Biochemist: The target is an archaeal protein from Sulfolobales with a dinitrogenase iron-molybdenum cofactor biosynthesis domain: MRIAIPVTNGYVEGPGEALKVQIYEVEGQEYKLIEEYENPALKAMAVRGAHMLKSAIDRGVNAVIVAEMGPPGLRLLQNYKIKAYLAEGLDVKTAIEKFIKGELPELIKPTHEEHHHHHHYY

The starting design is a 72-residue minibinder: SAEQRRDLAQDREELRIHKRRLRNAQADLARMRSEGGATPAEIRRVQEMITASKNDILLYIELIIPLERALQ

This is the structural model for those sequences.
């Protein structure tokens, strides 16, 4: 199965804040990094986390591991029937190992309210 | 549901805002090219705003369509 993780300096972060997105292939107790790319959320003016999540959806992930989740991002994942798991404060290795063991809580509600930041352009 | 209707109204308002931003950015780029005098950095900034606006519009459409179907 494939999973996406927003990562900065080896730590799991929020999908709207991380510098990179990492895609892992997970088989049994083993996992392998198969792609790392710049987080498209960093170039978005709105719904930043949802932009990261859409990029992962387009890469065929079955789940995501995140440090936080806003309402638009969670709605997007639910539309695609993709599950999100919470790994606040964990490094990527620990987060994946806990995911494999079923020890990460599933996110069924957002962790915070929606943030509206608009760049006016006239 | 009431929550779905609120979400749809909010997403439609955001879509309207970002469509206006896209139109304004496209007009600015056309003016810069017609008049000359804009630096390459100024042109790149406007081009980046156009790309970002298009991507935001597409994402709001992804959020809106399932709500419209659910509320039919």
């Amino acid at each position: 199965m494939r999973i996406a993780i927003p990562v900065t300096n080896g730590y799991v972060e929020g999908p709207g804040e991380a510098l990179k997105v990492q895609i892992y292939e997970v088989e049994g107790q083993e996992y392998k990094l198969i792609e790392e790319y710049e987080n498209p959320a960093l170039k978005a003016m709105a719904v930043r986390g949802a932009h990261m999540l859409k990029s992962a959806i387009d890469r065929g992930v079955n789940a995501v591991i995140v440090a936080e989740m806003g309402p638009p991002g969670l709605r997007l994942l639910q539309n695609y029937k993709i599950k999100a798991y919470l790994a606040e404060g964990l490094d990527v290795k620990t987060a994946i190992e806990k995911f494999i063991k079923g020890e990460l809580p599933e996110l069924i509600k957002p962790t915070h309210e929606e943030h509206h930041h608009h760049h006016h352009y006239y | 549901s009431a929550e779905q209707r609120r979400d749809l109204a909010q997403d439609r308002e955001e879509l309207r805002i970002h469509k206006r931003r896209l139109r304004n950015a496209q007009a600015d780029l056309a003016r810069m090219r017609s008049e000359g005098g804009a630096t390459p950095a100024e042109i790149r900034r406007v081009q980046e705003m156009i790309t970002a606006s298009k991507n935001d519009i597409l994402l709001y459409i992804e959020l809106i369509i399932p709500l419209e179907r659910a509320l039919q």

How does it sit?

Structural biologist: Every structure and binding effect here is computed, not measured. The binder's second helix lays Leu59 against the target's Val47, Ala50 and His51, and Leu63 against its Pro72, Arg75 and Leu76. Alongside, the binder's Asp56 and Glu62 hydrogen-bond to the target's His51 and Tyr80, respectively. From the first helix, Asp11 forms a salt bridge with the target's Arg75, while Glu14 and Arg21 reach its histidine-rich tail.

Biochemist: What do V46L, M49Q and P66M do together?

Structural biologist: Computed binding goes down. Binder position 46 has no steady contact either way, and Gln49 gives up methionine's packing on the target's Tyr121. Met66 extends proline's contact with the target's Asn79 to Leu76 and Tyr80, but the binder's Leu63 loses Arg75 and Leu76. Methionine may displace it, though no change is isolated. The starting design remains the baseline.

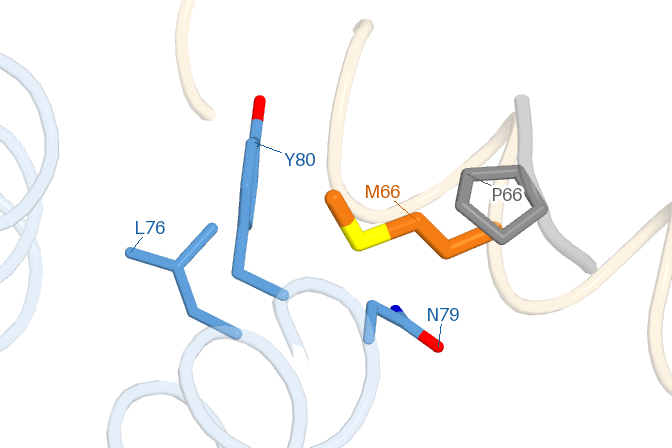
P66M beside the target's Leu76, Asn79 and Tyr80, with the old side chain gray, the new one orange and target residues blue. Dashes in these pictures mark polar contacts in a single prediction; some don't hold up in repeat predictions, and the text doesn't count them.

Biochemist: And Y60N alone?

Structural biologist: It is predicted to bind worse. The binder's Tyr60 packs on the target's Val47, and with the small, polar asparagine there is no reliable placement of the binder. The ring's contact may matter in this sequence.

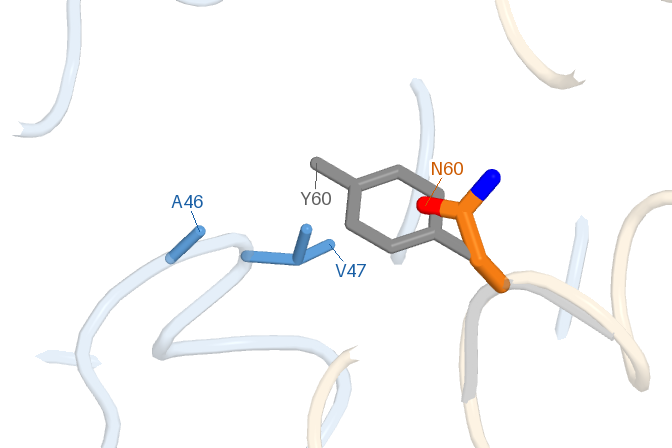
Y60N near the target's Ala46 and Val47.

Biochemist: How about I17V, A25Y and L59Y?

Structural biologist: That mutant comes out far behind in the prediction, with its position uncertain. The binder's Ile17 and Ala25 only graze the target's tail, whereas Leu59 nestles against its Val47, Ala50 and His51. I suspect tyrosine is too bulky there, but the other changes could contribute.

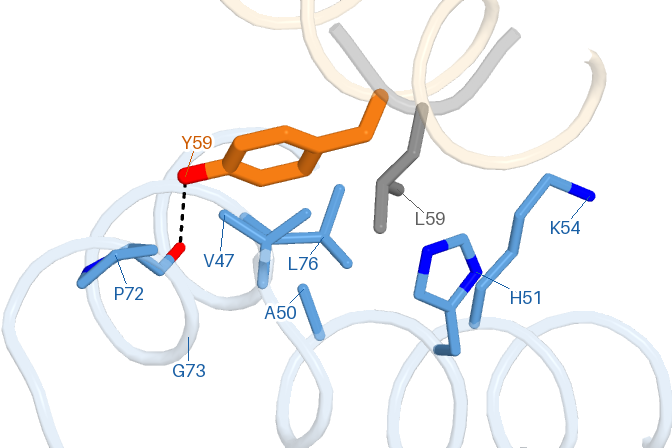
L59Y among the target's Val47, Ala50, His51, Lys54 and Leu76.

Biochemist: What does Q10N do?

Structural biologist: Computed binding is about the same. The binder's Gln10 brushes the target's Glu114, and the shorter asparagine makes no lasting contact, so that touch seems dispensable. The baseline stays.

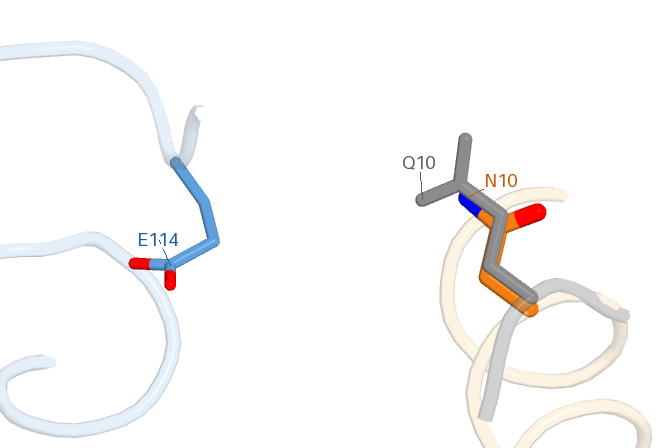
Q10N near the target's Glu114.

Biochemist: And P40E?

Structural biologist: The prediction hardly moves. Neither residue at this spot on the binder's second helix engages the target, so the added charge has no evident partner.

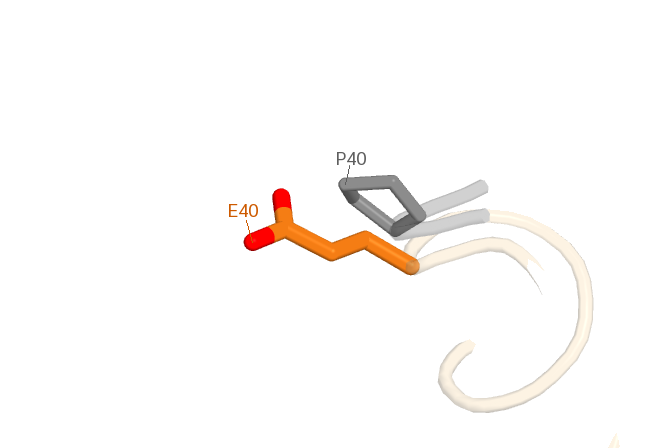
P40E, with no target residue close enough to show.

Biochemist: What about E3Q with I17H?

Structural biologist: The pair is computed to be roughly neutral. Binder position 3 stays clear of the target, and position 17 trades a light touch on the tail's His118 for one on His120. The binder's Arg21 and Met49 pick up the target's Met45, and Asn24 its Tyr122, without evident benefit. Neither change is kept.

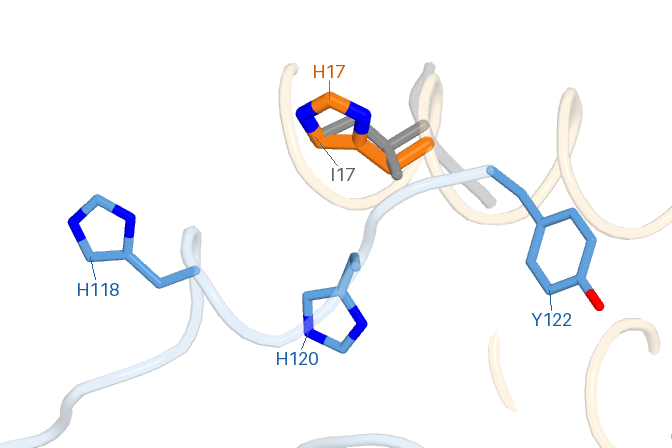
I17H by the target's His118, His120 and Tyr122.

Biochemist: And I17H with H18S?

Structural biologist: Computed binding goes up, and this becomes the baseline. The old residues skim the target's His118 and Ala46, and the new ones make no steady contact. Elsewhere, the binder's Asp7 gains a salt bridge to the target's Arg75, Arg21 packs on its Met45, and Tyr60 on its Ala46. A smaller residue 18 may let the helices settle differently, but H18S is never seen alone.

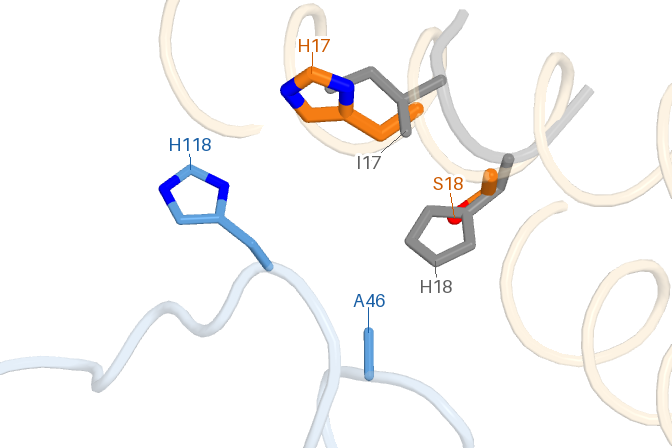
I17H and H18S near the target's Ala46 and His118.

Biochemist: What happens with L59V, E62L and L63I?

Structural biologist: The combination is computed to be unfavorable. In the baseline, the binder's Leu59 also reaches the target's Lys54 and Leu76, and the shorter valine loses both. Leu62 still packs on that lysine but cannot replace glutamate's salt bridge to it or hydrogen bond to the target's Tyr80. Ile63 keeps the target's Pro72 but loses Leu76. Hydrophobicity alone seems insufficient without the reach and charge.

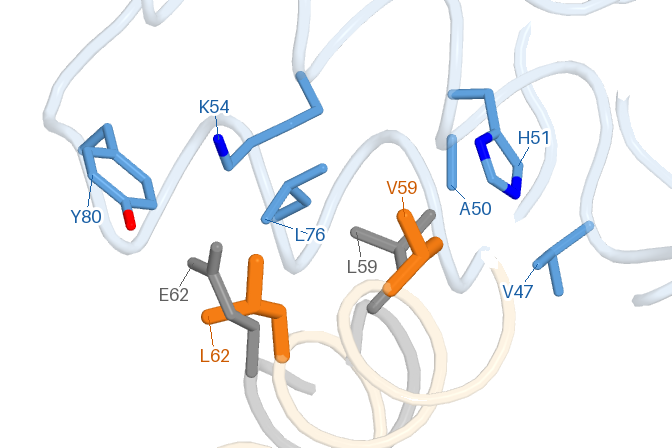
L59V and E62L facing the target's Val47, His51, Lys54, Leu76 and Tyr80.

Biochemist: And D7Y, E62M and P66T?

Structural biologist: Computed binding drops sharply, and no dependable arrangement emerges. In the baseline, the binder's Asp7 and Glu62 pair with the target's Arg75 and Lys54, and Pro66 rests on its Asn79. Removing both negative charges is a plausible cause, though the changes cannot be separated.

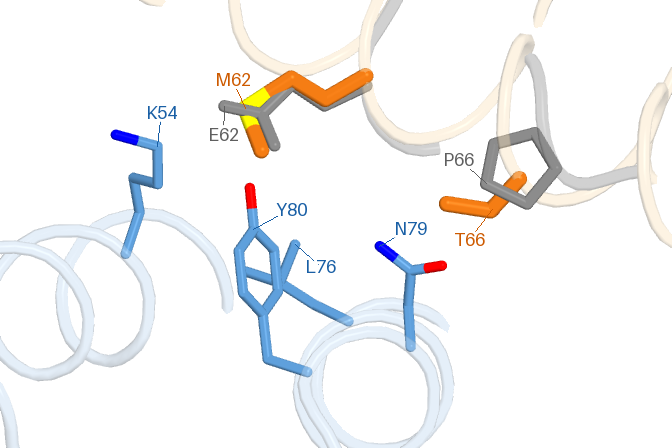
E62M and P66T near the target's Lys54, Leu76, Asn79 and Tyr80.

Biochemist: What does A25L do?

Structural biologist: Predicted binding is essentially unchanged. Neither side chain on the binder's first helix holds a contact with the target, so the extra hydrophobic bulk apparently goes unused.

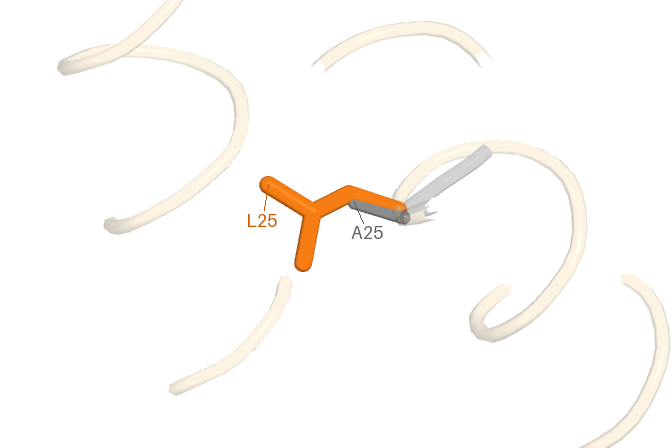
A25L, with no target residue near enough to draw.

Biochemist: How about D11E, L59W and P66S?

Structural biologist: This mutant is predicted to bind far worse, and cannot be placed with confidence. The changes lengthen the binder's Asp11, a partner of the target's Arg75, replace the proline against its Asn79, and put a large ring in Leu59's place. As with tyrosine, crowding at 59 is plausible but unproven.

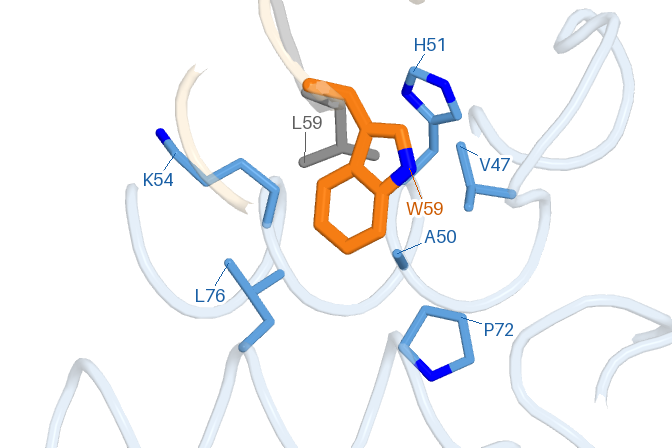
L59W laid onto the baseline's pose, among the target's Val47, Ala50, His51, Lys54 and Leu76.

Biochemist: And R5A, S53T and Y60N?

Structural biologist: They come out ahead in the prediction and are carried forward. Binder position 5 makes no steady contact, Thr53 newly grazes the target's Met45, and Asn60 only brushes Val47 where tyrosine packs on both Ala46 and Val47. The binder's Glu14 gains that alanine, while Ala52 loses the methionine. These contacts don't explain the gain. Since Y60N alone is unfavorable in the starting design's prediction, its effect may depend on the surrounding sequence.

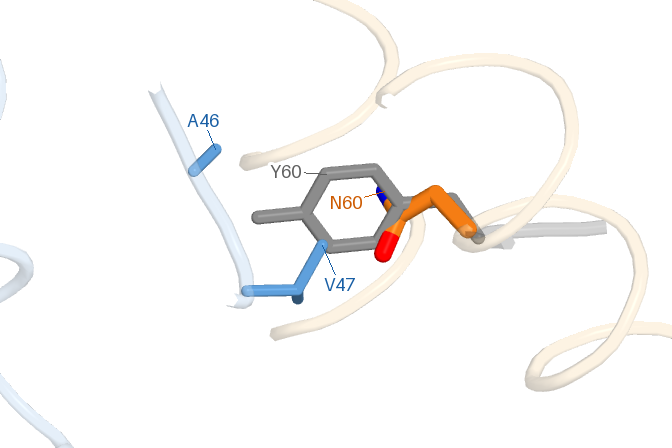
Y60N beside the target's Ala46 and Val47.

Biochemist: What about Q10N on this baseline?

Structural biologist: Here it is predicted to bind better, and it is kept. The binder's residue 10 shifts its faint contact from the target's Glu114 to His116, and Asp56 stops packing on the target's Met45. Neither explains why a previously neutral change now helps.

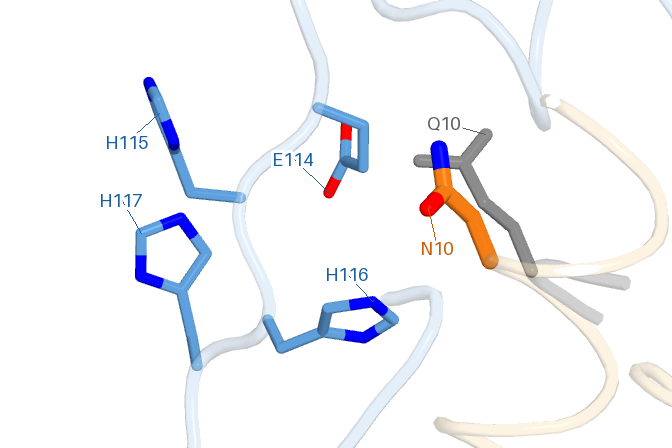
Q10N near the target's Glu114, His115, His116 and His117.

Biochemist: And E13R, P40E and I65E?

Structural biologist: Computed binding stays about level. The binder's Arg13 packs on the target's His116, which glutamate merely grazes, while positions 40 and 65 remain out of contact. Closer contact with the tail seems to add little.

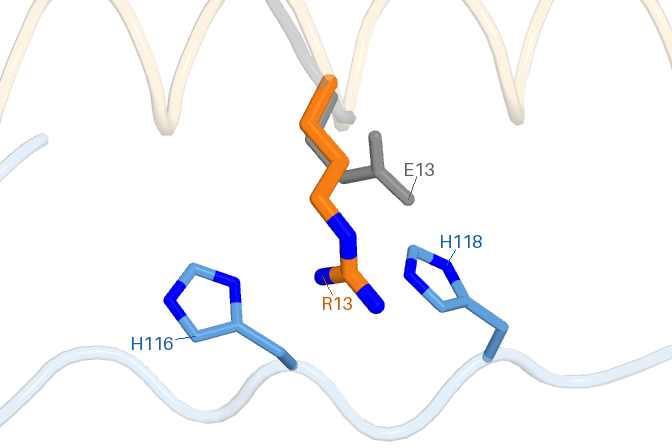
E13R by the target's His116 and His118.

Biochemist: What about just E13R and P40E?

Structural biologist: Again the prediction shows no real difference. Now the binder's Arg13 has no steady partner, and nor does Glu40. Omitting I65E makes little difference, and the baseline stands.

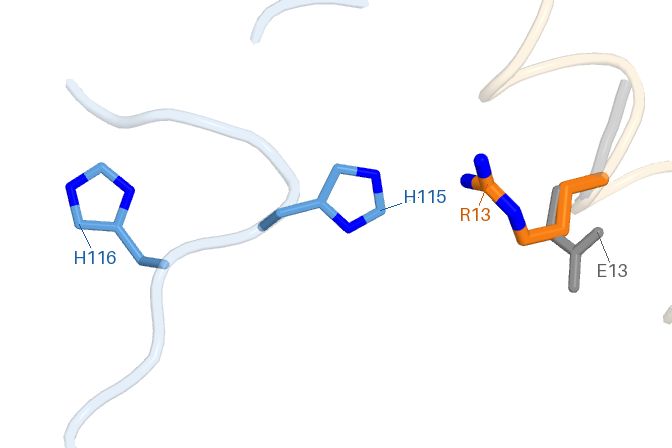
E13R near the target's His115 and His116.

Biochemist: And D56V?

Structural biologist: It is computed to be strongly unfavorable. The binder's Asp56 hydrogen-bonds to the target's His51 and to the backbone of its Met45 and Ala46. Valine's side chain cannot hydrogen-bond and only packs on the histidine. The binder's Leu63 and Leu67 also lose contact with the target's Arg75, suggesting that the aspartate positions the whole helix.

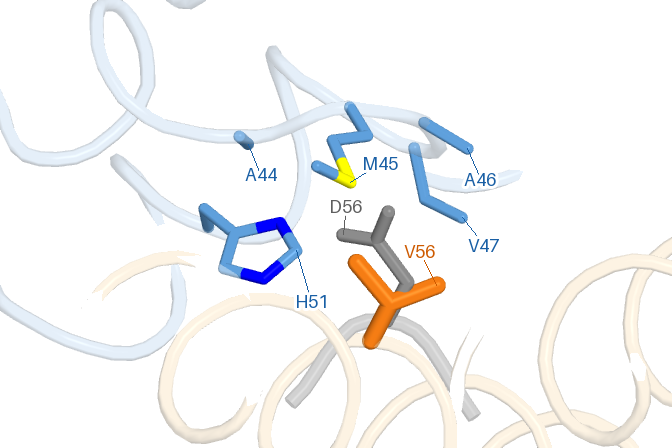
D56V against the target's Met45, Ala46, Val47 and His51.

Biochemist: Which design is best overall?

Structural biologist: The one carrying R5A, Q10N, I17H, H18S, S53T and Y60N, which is predicted to bind far better than the start, with a confidently modelled interface: SAEQARDLANDREELRHSKRRLRNAQADLARMRSEGGATPAEIRRVQEMITATKNDILLNIELIIPLERALQ

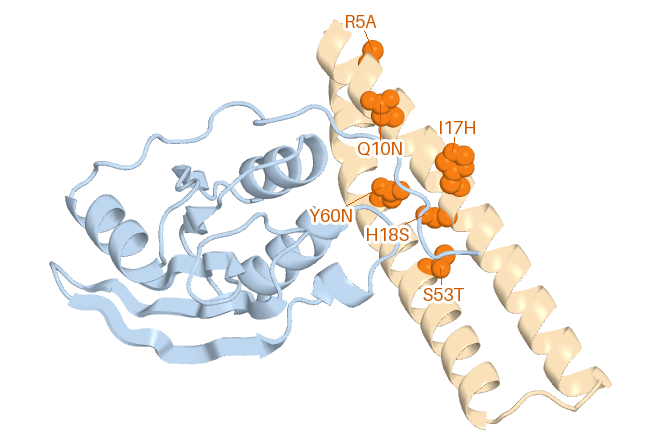
The final complex, with the target pale blue, the binder pale orange and side chains that differ from the start as orange spheres.

Biochemist: So what does this target want from a binder?

Structural biologist: The predictions favor keeping the second helix's central contacts. The clearest case is aspartate at binder position 56, hydrogen-bonding to the target's His51 and nearby loop backbone. Evidence from combined changes supports leucines at 59 and 63 for the patch around the target's Val47, Ala50, Pro72 and Leu76, glutamate at 62 for its Lys54 and Tyr80, and aspartates at 7 and 11 for its Arg75. They weigh against valine at 56 and, less certainly, against aromatic or shorter residues at 59, uncharged ones at 62, and replacing Pro66. The predicted gains come from the interface's margins and beyond, often with smaller side chains, and appear to depend on the rest of the sequence.